# Side-chain swaps in a minibinder against type I 3-dehydroquinate dehydratase

The starting design was an 88-residue minibinder aimed at type I 3-dehydroquinate dehydratase from Enterobacteriaceae. All structures and binding outcomes here were computed, not measured.

Target sequence: LSGLVDMIDLELFTGDDQVKETVAYAHAHDVKVVMSNHDFHKTPEAEEIIARLRKMQSFDADIPKIALMPQSTSDVLTLLTATLEMQEQ

Starting binder: MSELEEQYEEIKEALKKNGKDKLLPFLETVMKFLKENPDDLRSASLMIKNGDPSFIIIKKDGGYLRISLPKKDKKEGASVEINKPSSN

The predicted pose of the binder on its target:
Amino acid sequence: LSGLVDMIDLELFTGDDQVKETVAYAHAHDVKVVMSNHDFHKTPEAEEIIARLRKMQSFDADIPKIALMPQSTSDVLTLLTATLEMQEQ
Amino acid sequence: MSELEEQYEEIKEALKKNGKDKLLPFLETVMKFLKENPDDLRSASLMIKNGDPSFIIIKKDGGYLRISLPKKDKKEGASVEINKPSSN
Repeated sequence: LSGLVDMIDLELFTGDDQVKETVAYAHAHDVKVVMSNHDFHKTPEAEEIIARLRKMQSFDADIPKIALMPQSTSDVLTLLTATLEMQEQ
Repeated sequence: MSELEEQYEEIKEALKKNGKDKLLPFLETVMKFLKENPDDLRSASLMIKNGDPSFIIIKKDGGYLRISLPKKDKKEGASVEINKPSSN
């Protein structure tokens, strides 16, 4: 597996135990993990976005990612707020 | 004042409070990009690569804005890339 794939994509909310096992397996084979959360119906508040990204980091994700379908310009500003806060980490 | 303007002012004040005045022009650039055809939003995403956040807005016409925010201890400062589709 490790010689054929450099990265996998794994949804954060698959289940905590399954996420941990998958990351450990990927890393044991020198495979990096993009850990994603997609919300196509509503934008979480900035605090929740940050919490999800930090949870991904706690699972040793190589690239935490949040993707949204914004319903308004306010949704985009909420994501920008989270972006600026993550820089301070 | 509208809810959007209140949110914008809150972000602006948070940047000032945290000593990030250099990011204010990026905030203004994002607001200008959003106000151009505001109903044309397709997606927005945030990812963290090597500890560096990046933020991208994509419009339905393919136009995009990307902001890259390297950590303070790197040589490169924050940057913005804007691509607007040609209307030929």

The binder's first strand paired with a target strand through backbone hydrogen bonds, from its Ala44, Leu46 and Ile48 to the target's Leu68, Ile66 and Pro64. Its two helices and second strand covered the target helix running from Thr73 to Glu88, whose face was rich in leucine.

Each step changed the parent, meaning the best design so far, and was compared with it. All swaps were in the binder.

## Step 1: Asn18→His + Lys20→Arg + Leu23→Phe + Ile57→Gln

This variant's predicted interaction lost strength against the parent. His18 gained a hydrogen bond to the target's Glu88, and Arg20 kept lysine's polar links to the target's Gln87 and Glu88. However, Phe23 lost leucine's faint contacts, and polar Gln57 gave up isoleucine's hold on the target's Val76. Lost hydrophobic contact may have outweighed the new bond, though no single swap could be blamed.

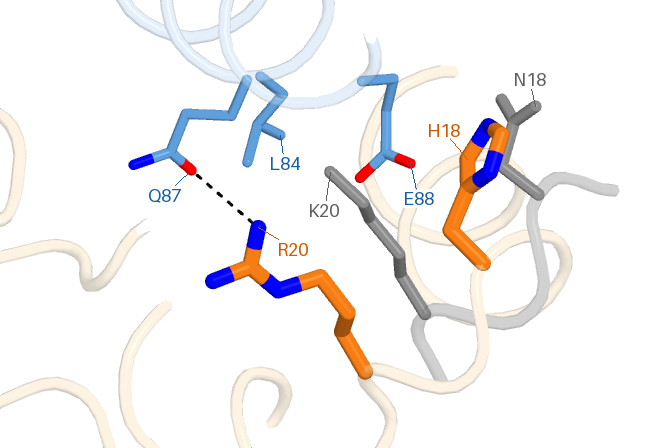
Lys20→Arg and Asn18→His near the target's Leu84, Gln87 and Glu88, with old side chains gray, new ones orange and target residues blue. Throughout, dashed lines are the polar contacts of just the one model drawn; the text counts only contacts that most of the models share.

## Step 2: Leu4→Phe

This swap gave predicted affinity parity. In the first helix, Leu4 had rested against the target's Thr73, Ser74 and Leu77. The aromatic ring kept Thr73 and Leu77 but reached nothing new, and leucine stayed.

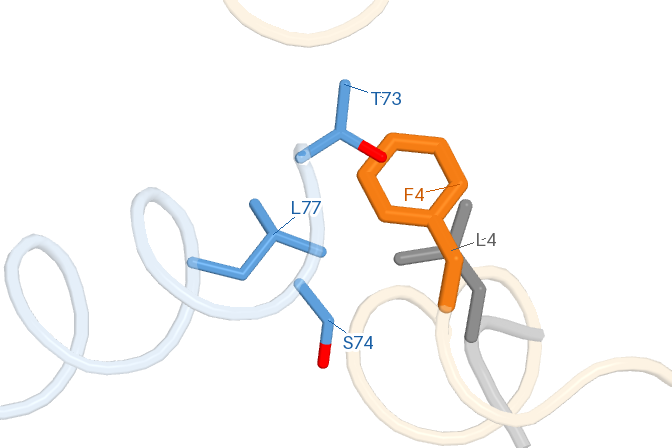
Leu4→Phe beside the target's Thr73, Ser74 and Leu77.

## Step 3: Lys20→Arg

Introducing Lys20→Arg alone increased predicted affinity. From its loop, arginine preserved the hydrogen bond to the target's Gln87 and the salt bridge with Glu88, and added a hydrogen bond to the backbone of Leu84. Its guanidinium group can donate to several acceptors across a broad edge, which probably suited this end of the target helix.

This variant became the parent. The same swap had been part of the loss in step 1, showing how a group of changes can hide a useful one.

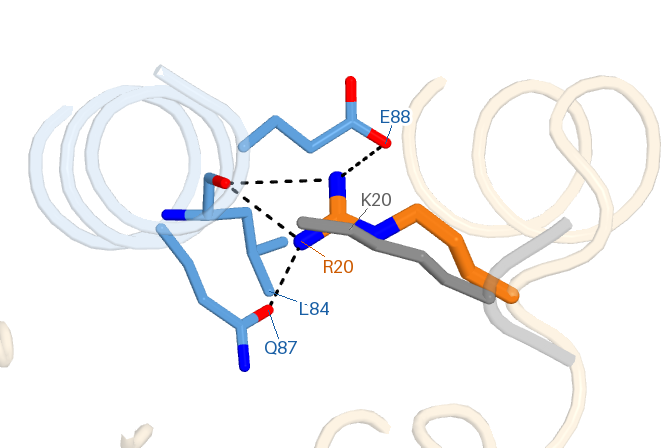
Lys20→Arg with the target's Leu84, Gln87 and Glu88.

## Step 4: Ser43→Leu

Against the parent, this variant tied on predicted affinity. Ser43, in the first strand, had grazed the target's Leu68 and Pro70. Leucine also brushed Phe40 and Ala67, apparently too lightly to matter, and was not kept.

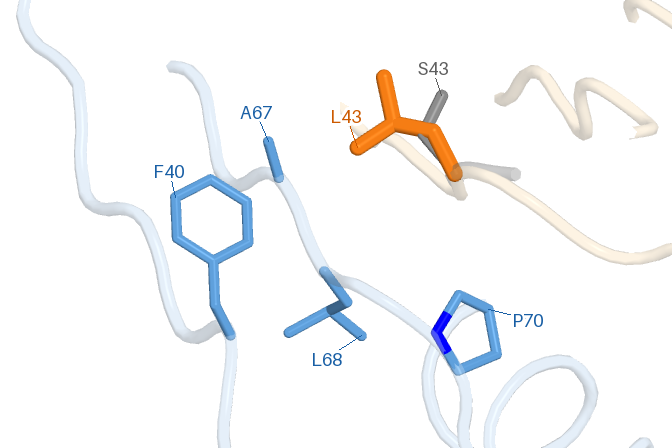
Ser43→Leu near the target's Phe40, Ala67, Leu68 and Pro70.

## Step 5: Leu4→Phe

On the Arg20 parent, the model returned essentially unaltered binding for this swap. Leucine and phenylalanine both lay against the target's Thr73 and Leu77, so the parent stood.

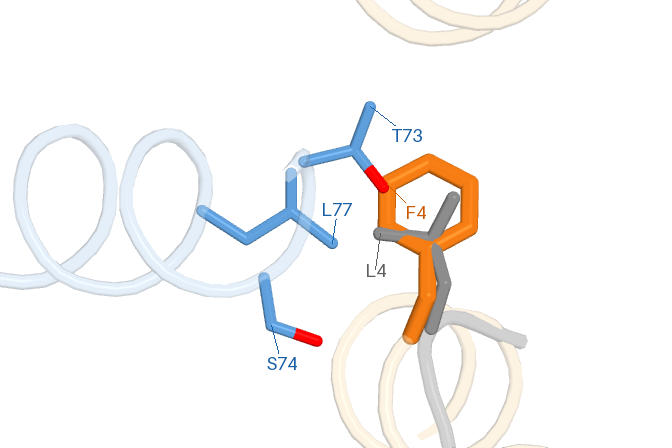
Leu4→Phe with the target's Thr73, Ser74 and Leu77.

## Step 6: Val30→Met

The Val30→Met variant's computed interaction was weaker than the parent's. Both side chains reached the target's Leu80 from the second helix, but with methionine, the binder's Leu34 lost the target's Leu77 and the binder's Leu41 lost Thr73. The longer, unbranched chain may have disturbed its neighbors' fit.

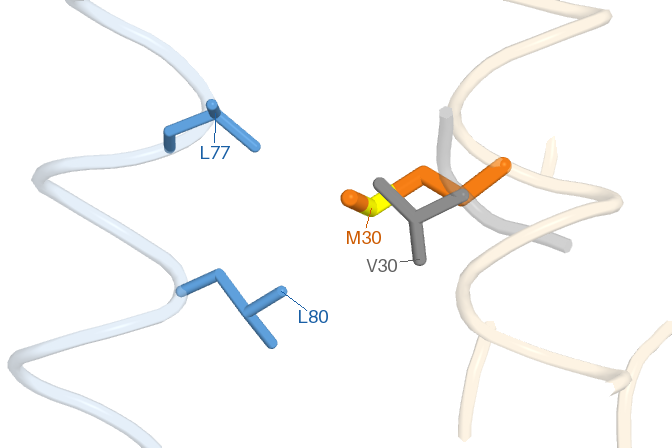
Val30→Met near the target's Leu77 and Leu80.

## Step 7: Ile11→Met

Predicted affinity came out level with the parent. Ile11, in the first helix, had touched the target's Leu77, and methionine extended to Leu80 and Thr81 as well. Other contacts faded, including that between the binder's Leu15 and the target's Leu84, perhaps cancelling the benefit. Isoleucine stayed.

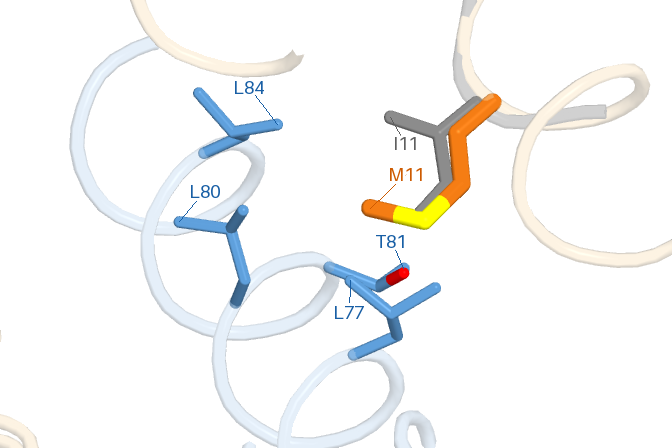
Ile11→Met beside the target's Leu77, Leu80, Thr81 and Leu84.

## Step 8: Arg42→Lys + Leu46→Gly + Ile57→Val + Lys72→Arg

Introducing these swaps decreased predicted affinity. Leu46 had sat among the target's Leu53, Leu79, Ala82 and Thr83. Glycine kept the backbone pairing but left that pocket unfilled, and it also tends to destabilize strands, making it the likeliest cause, though not an isolated one. Lys42 remained peripheral, Val57 still met the target's Val76, and Arg72 gained a salt bridge with the target's Glu88.

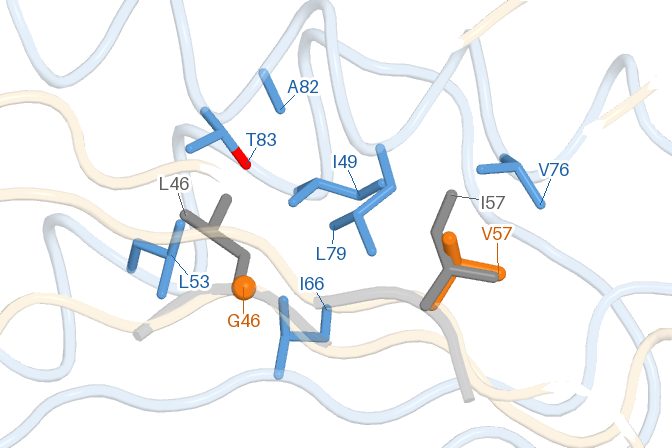
Leu46→Gly and Ile57→Val with the target's Leu53, Val76, Leu79, Ala82 and Thr83.

## Step 9: Lys71→Ala

The Lys71→Ala variant matched the parent in modelled affinity. This loop lysine had leaned on the target's Gln87 and hydrogen-bonded to the backbone of Gln89. Alanine did neither, suggesting those contacts were worth little. The parent was retained.

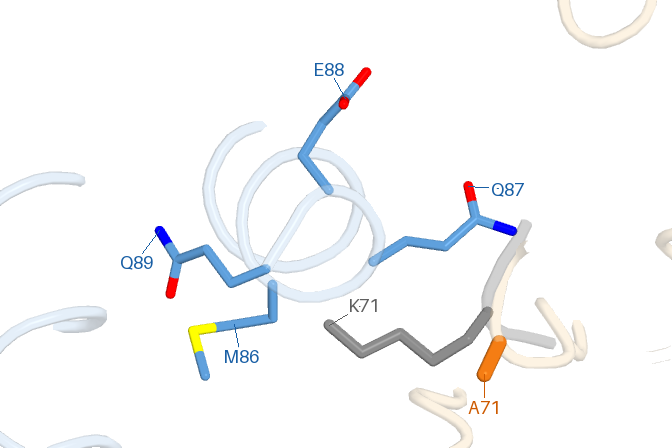
Lys71→Ala near the target's Gln87 and Gln89.

## Step 10: Leu15→Trp

For Leu15→Trp, the model indicated impaired binding. Tryptophan, in the first helix, still met the target's Leu84, but the binder's Arg20 lost its hydrogen bond to the target's Gln87. The bulky indole may have crowded that polar network.

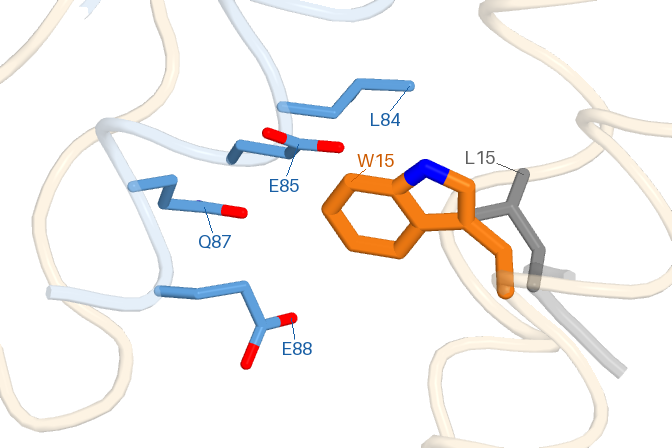
Leu15→Trp beside the target's Leu84, Gln87 and Glu88.

## Step 11: Glu3→Lys + Val30→Ile + Ser45→Glu + Phe55→Ala

This variant's predicted interaction gained strength over the parent. Position 3 stayed clear of the target, Ile30 kept valine's contact with the target's Leu80, and Glu45 kept serine's with Ala67. Phe55, in the second strand, had covered the target's Val76, Leu79, Leu80 and Thr83, whereas alanine only skimmed Leu79 and Thr83.

Meanwhile, the binder's Ile67 reached the target's Leu80, and its Pro53 reached Thr83. Removing the ring may have let these neighbors settle closer, but no swap was tested alone. All four were carried into the new parent.

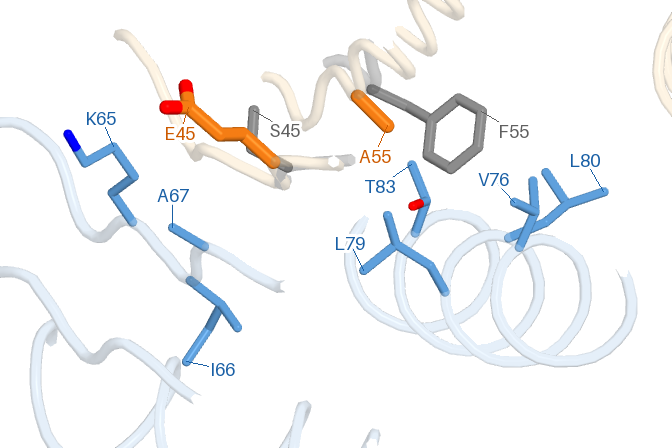
Ser45→Glu and Phe55→Ala with the target's Ala67, Val76, Leu79, Leu80 and Thr83.

## Step 12: Ser43→Met

This swap produced a large loss of predicted affinity. Serine had lightly touched the target's Leu68 and Pro70, but the methionine variant could not be placed reliably on the target, leaving no contacts to explain the result. Leucine had been tolerated here on an earlier parent, so size alone was an inadequate explanation.

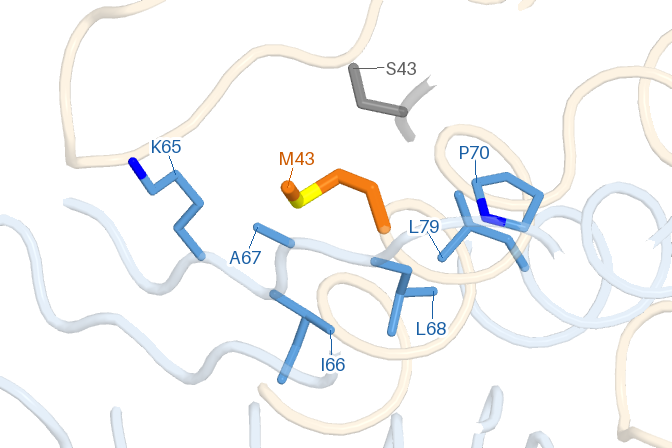
Ser43→Met, laid onto the parent's pose, near the target's Ala67, Leu68 and Pro70.

## Step 13: Glu36→Arg

Introducing this charge reversal into the second helix lowered predicted affinity. Neither residue made lasting contact with the target, yet the binder's Arg20 lost its bond to the target's Leu84 backbone, and its Ile30 left Leu80. Any effect was presumably indirect, and the contacts did not reveal its cause.

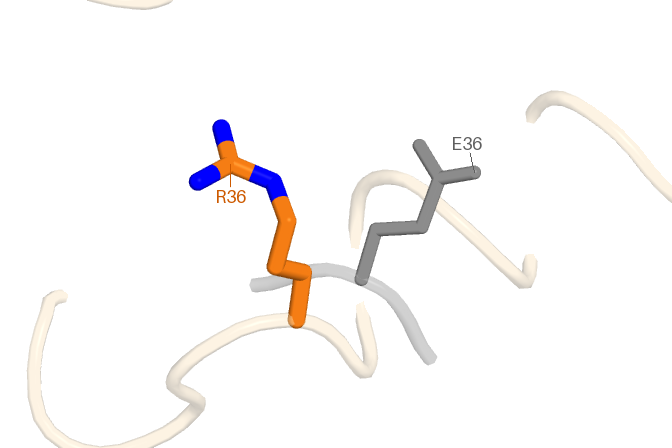
Glu36→Arg, with no target residue close enough to be drawn.

## Step 14: Asn18→Lys + Arg42→Ile + Ile48→Lys + Pro53→Gln

Against the parent, this variant lost heavily on predicted affinity. Lys18 formed salt bridges with the target's Glu85 and Glu88, while Ile42 and Gln53 had the same partners as their predecessors. Ile48 had nestled against the target's Leu53, Pro64 and Met86. Lysine kept the strand pairing and bonded to the Met86 backbone, but gave up that nonpolar packing. A charge at this hydrophobic site was the leading suspect, although the swaps were not separated.

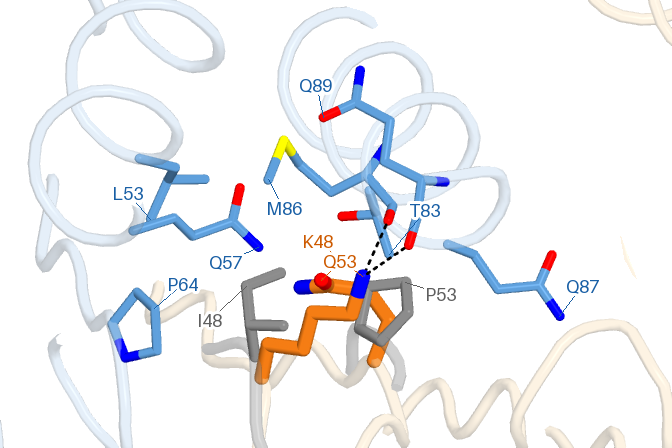
Ile48→Lys and Pro53→Gln with the target's Leu53, Pro64, Thr83, Met86 and Gln87.

## Step 15: Leu4→Phe

Modelled binding was about the same when this swap was applied to the step 11 parent. Phenylalanine again simply took over leucine's contacts with the target's Thr73 and Leu77, and was not adopted.

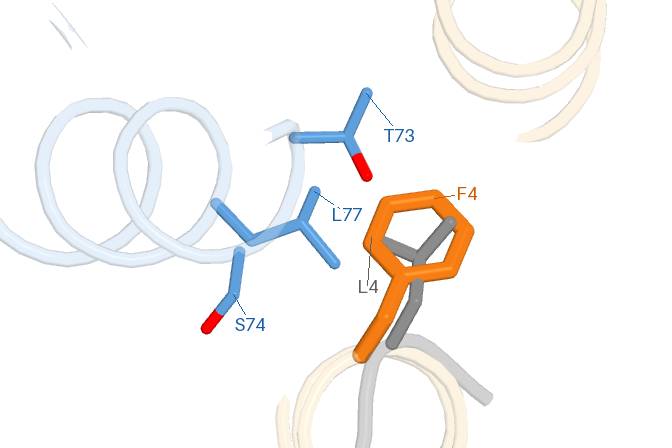
Leu4→Phe near the target's Thr73, Ser74 and Leu77.

## Step 16: Ile56→Thr

The Ile56→Thr variant kept the parent's predicted interaction strength. Neither side chain engaged the target steadily from the second strand, which probably explained why a polar replacement was tolerated. The parent stood.

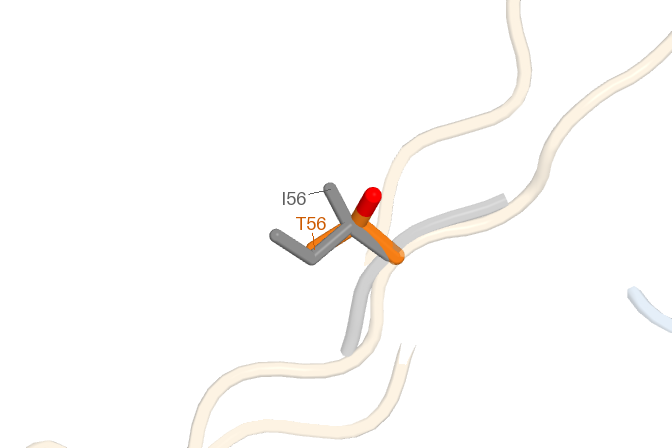
Ile56→Thr, with no target residue near enough to show.

## Step 17: Lys72→Arg

The result was parity in predicted affinity. The loop lysine had no stable target partner, while arginine formed a salt bridge with the target's Glu88. Exposed ion pairs compete with water, and Glu88 was already paired with the binder's Arg20, so this one may have added little. It was not kept.

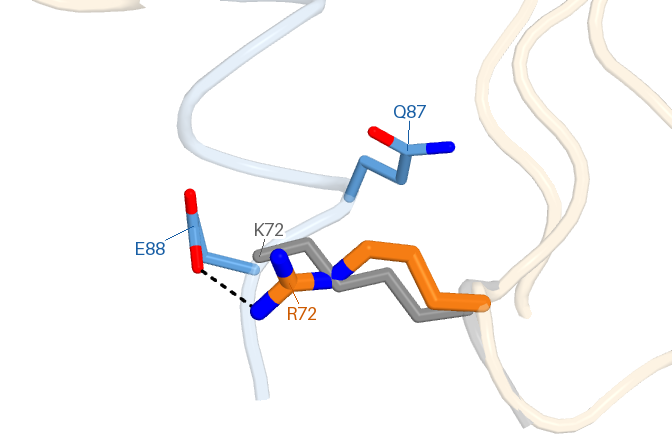
Lys72→Arg beside the target's Gln87 and Glu88.

## Step 18: Arg42→Ala

Introducing Arg42→Ala left predicted affinity essentially unchanged. In the first strand, both residues only skirted the target's Met69 and Pro70, suggesting that the long charged side chain contributed little. Arginine stayed.

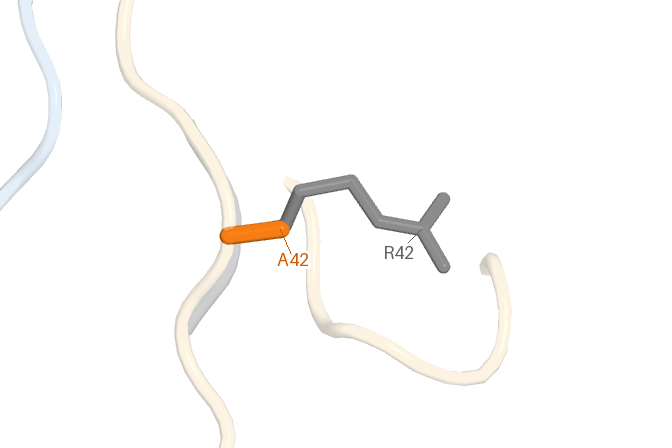
Arg42→Ala, with no target residue within drawing range.

## The final design

The best design came from step 11 and carried Glu3→Lys + Lys20→Arg + Val30→Ile + Ser45→Glu + Phe55→Ala. Its interface was modelled with confidence, and its predicted binding was far better than the starting design's.

Final binder: MSKLEEQYEEIKEALKKNGRDKLLPFLETIMKFLKENPDDLRSAELMIKNGDPSAIIIKKDGGYLRISLPKKDKKEGASVEINKPSSN

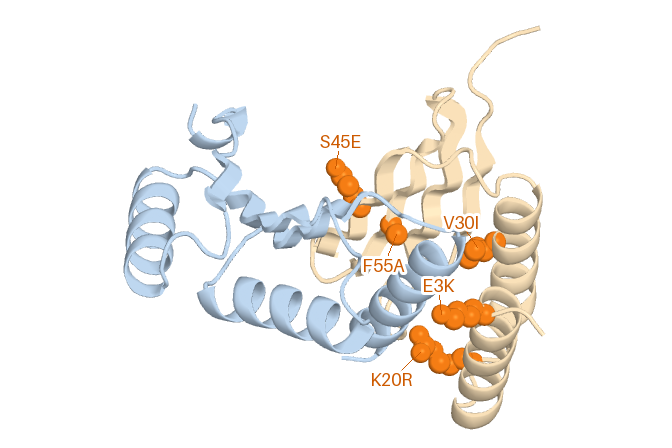
The final complex, with the target pale blue, the binder pale orange and side chains that differ from the start as orange spheres.

## What this target wants from a binder

The predictions favored a binder strand paired with the target's Pro64, Ile66 and Leu68, with aliphatic side chains at binder positions 46 and 48 to meet the target's Leu53, Leu79 and Met86. Variants with glycine at 46 or lysine at 48 fared worse, though both carried other swaps.

Along the target helix, they favored moderately sized hydrophobic residues: the binder's Leu4, Ile11 and Leu34 against the target's Leu77, its Ile57 against Val76, its Ile30 and Ile67 against Leu80, and its Leu15 against Leu84. The binder's Gln7 supplied hydrogen bonds to the target's Ser74 and Thr78, and position 55 did not need an aromatic ring. The only swap predicted to help on its own was arginine at binder position 20, which linked the target's Leu84 backbone, Gln87 and Glu88.

The predictions argued against tryptophan at binder position 15, methionine at 30 or 43, and arginine at 36. Extra bulk at position 4 and another salt bridge to the target's Glu88 brought no expected gain.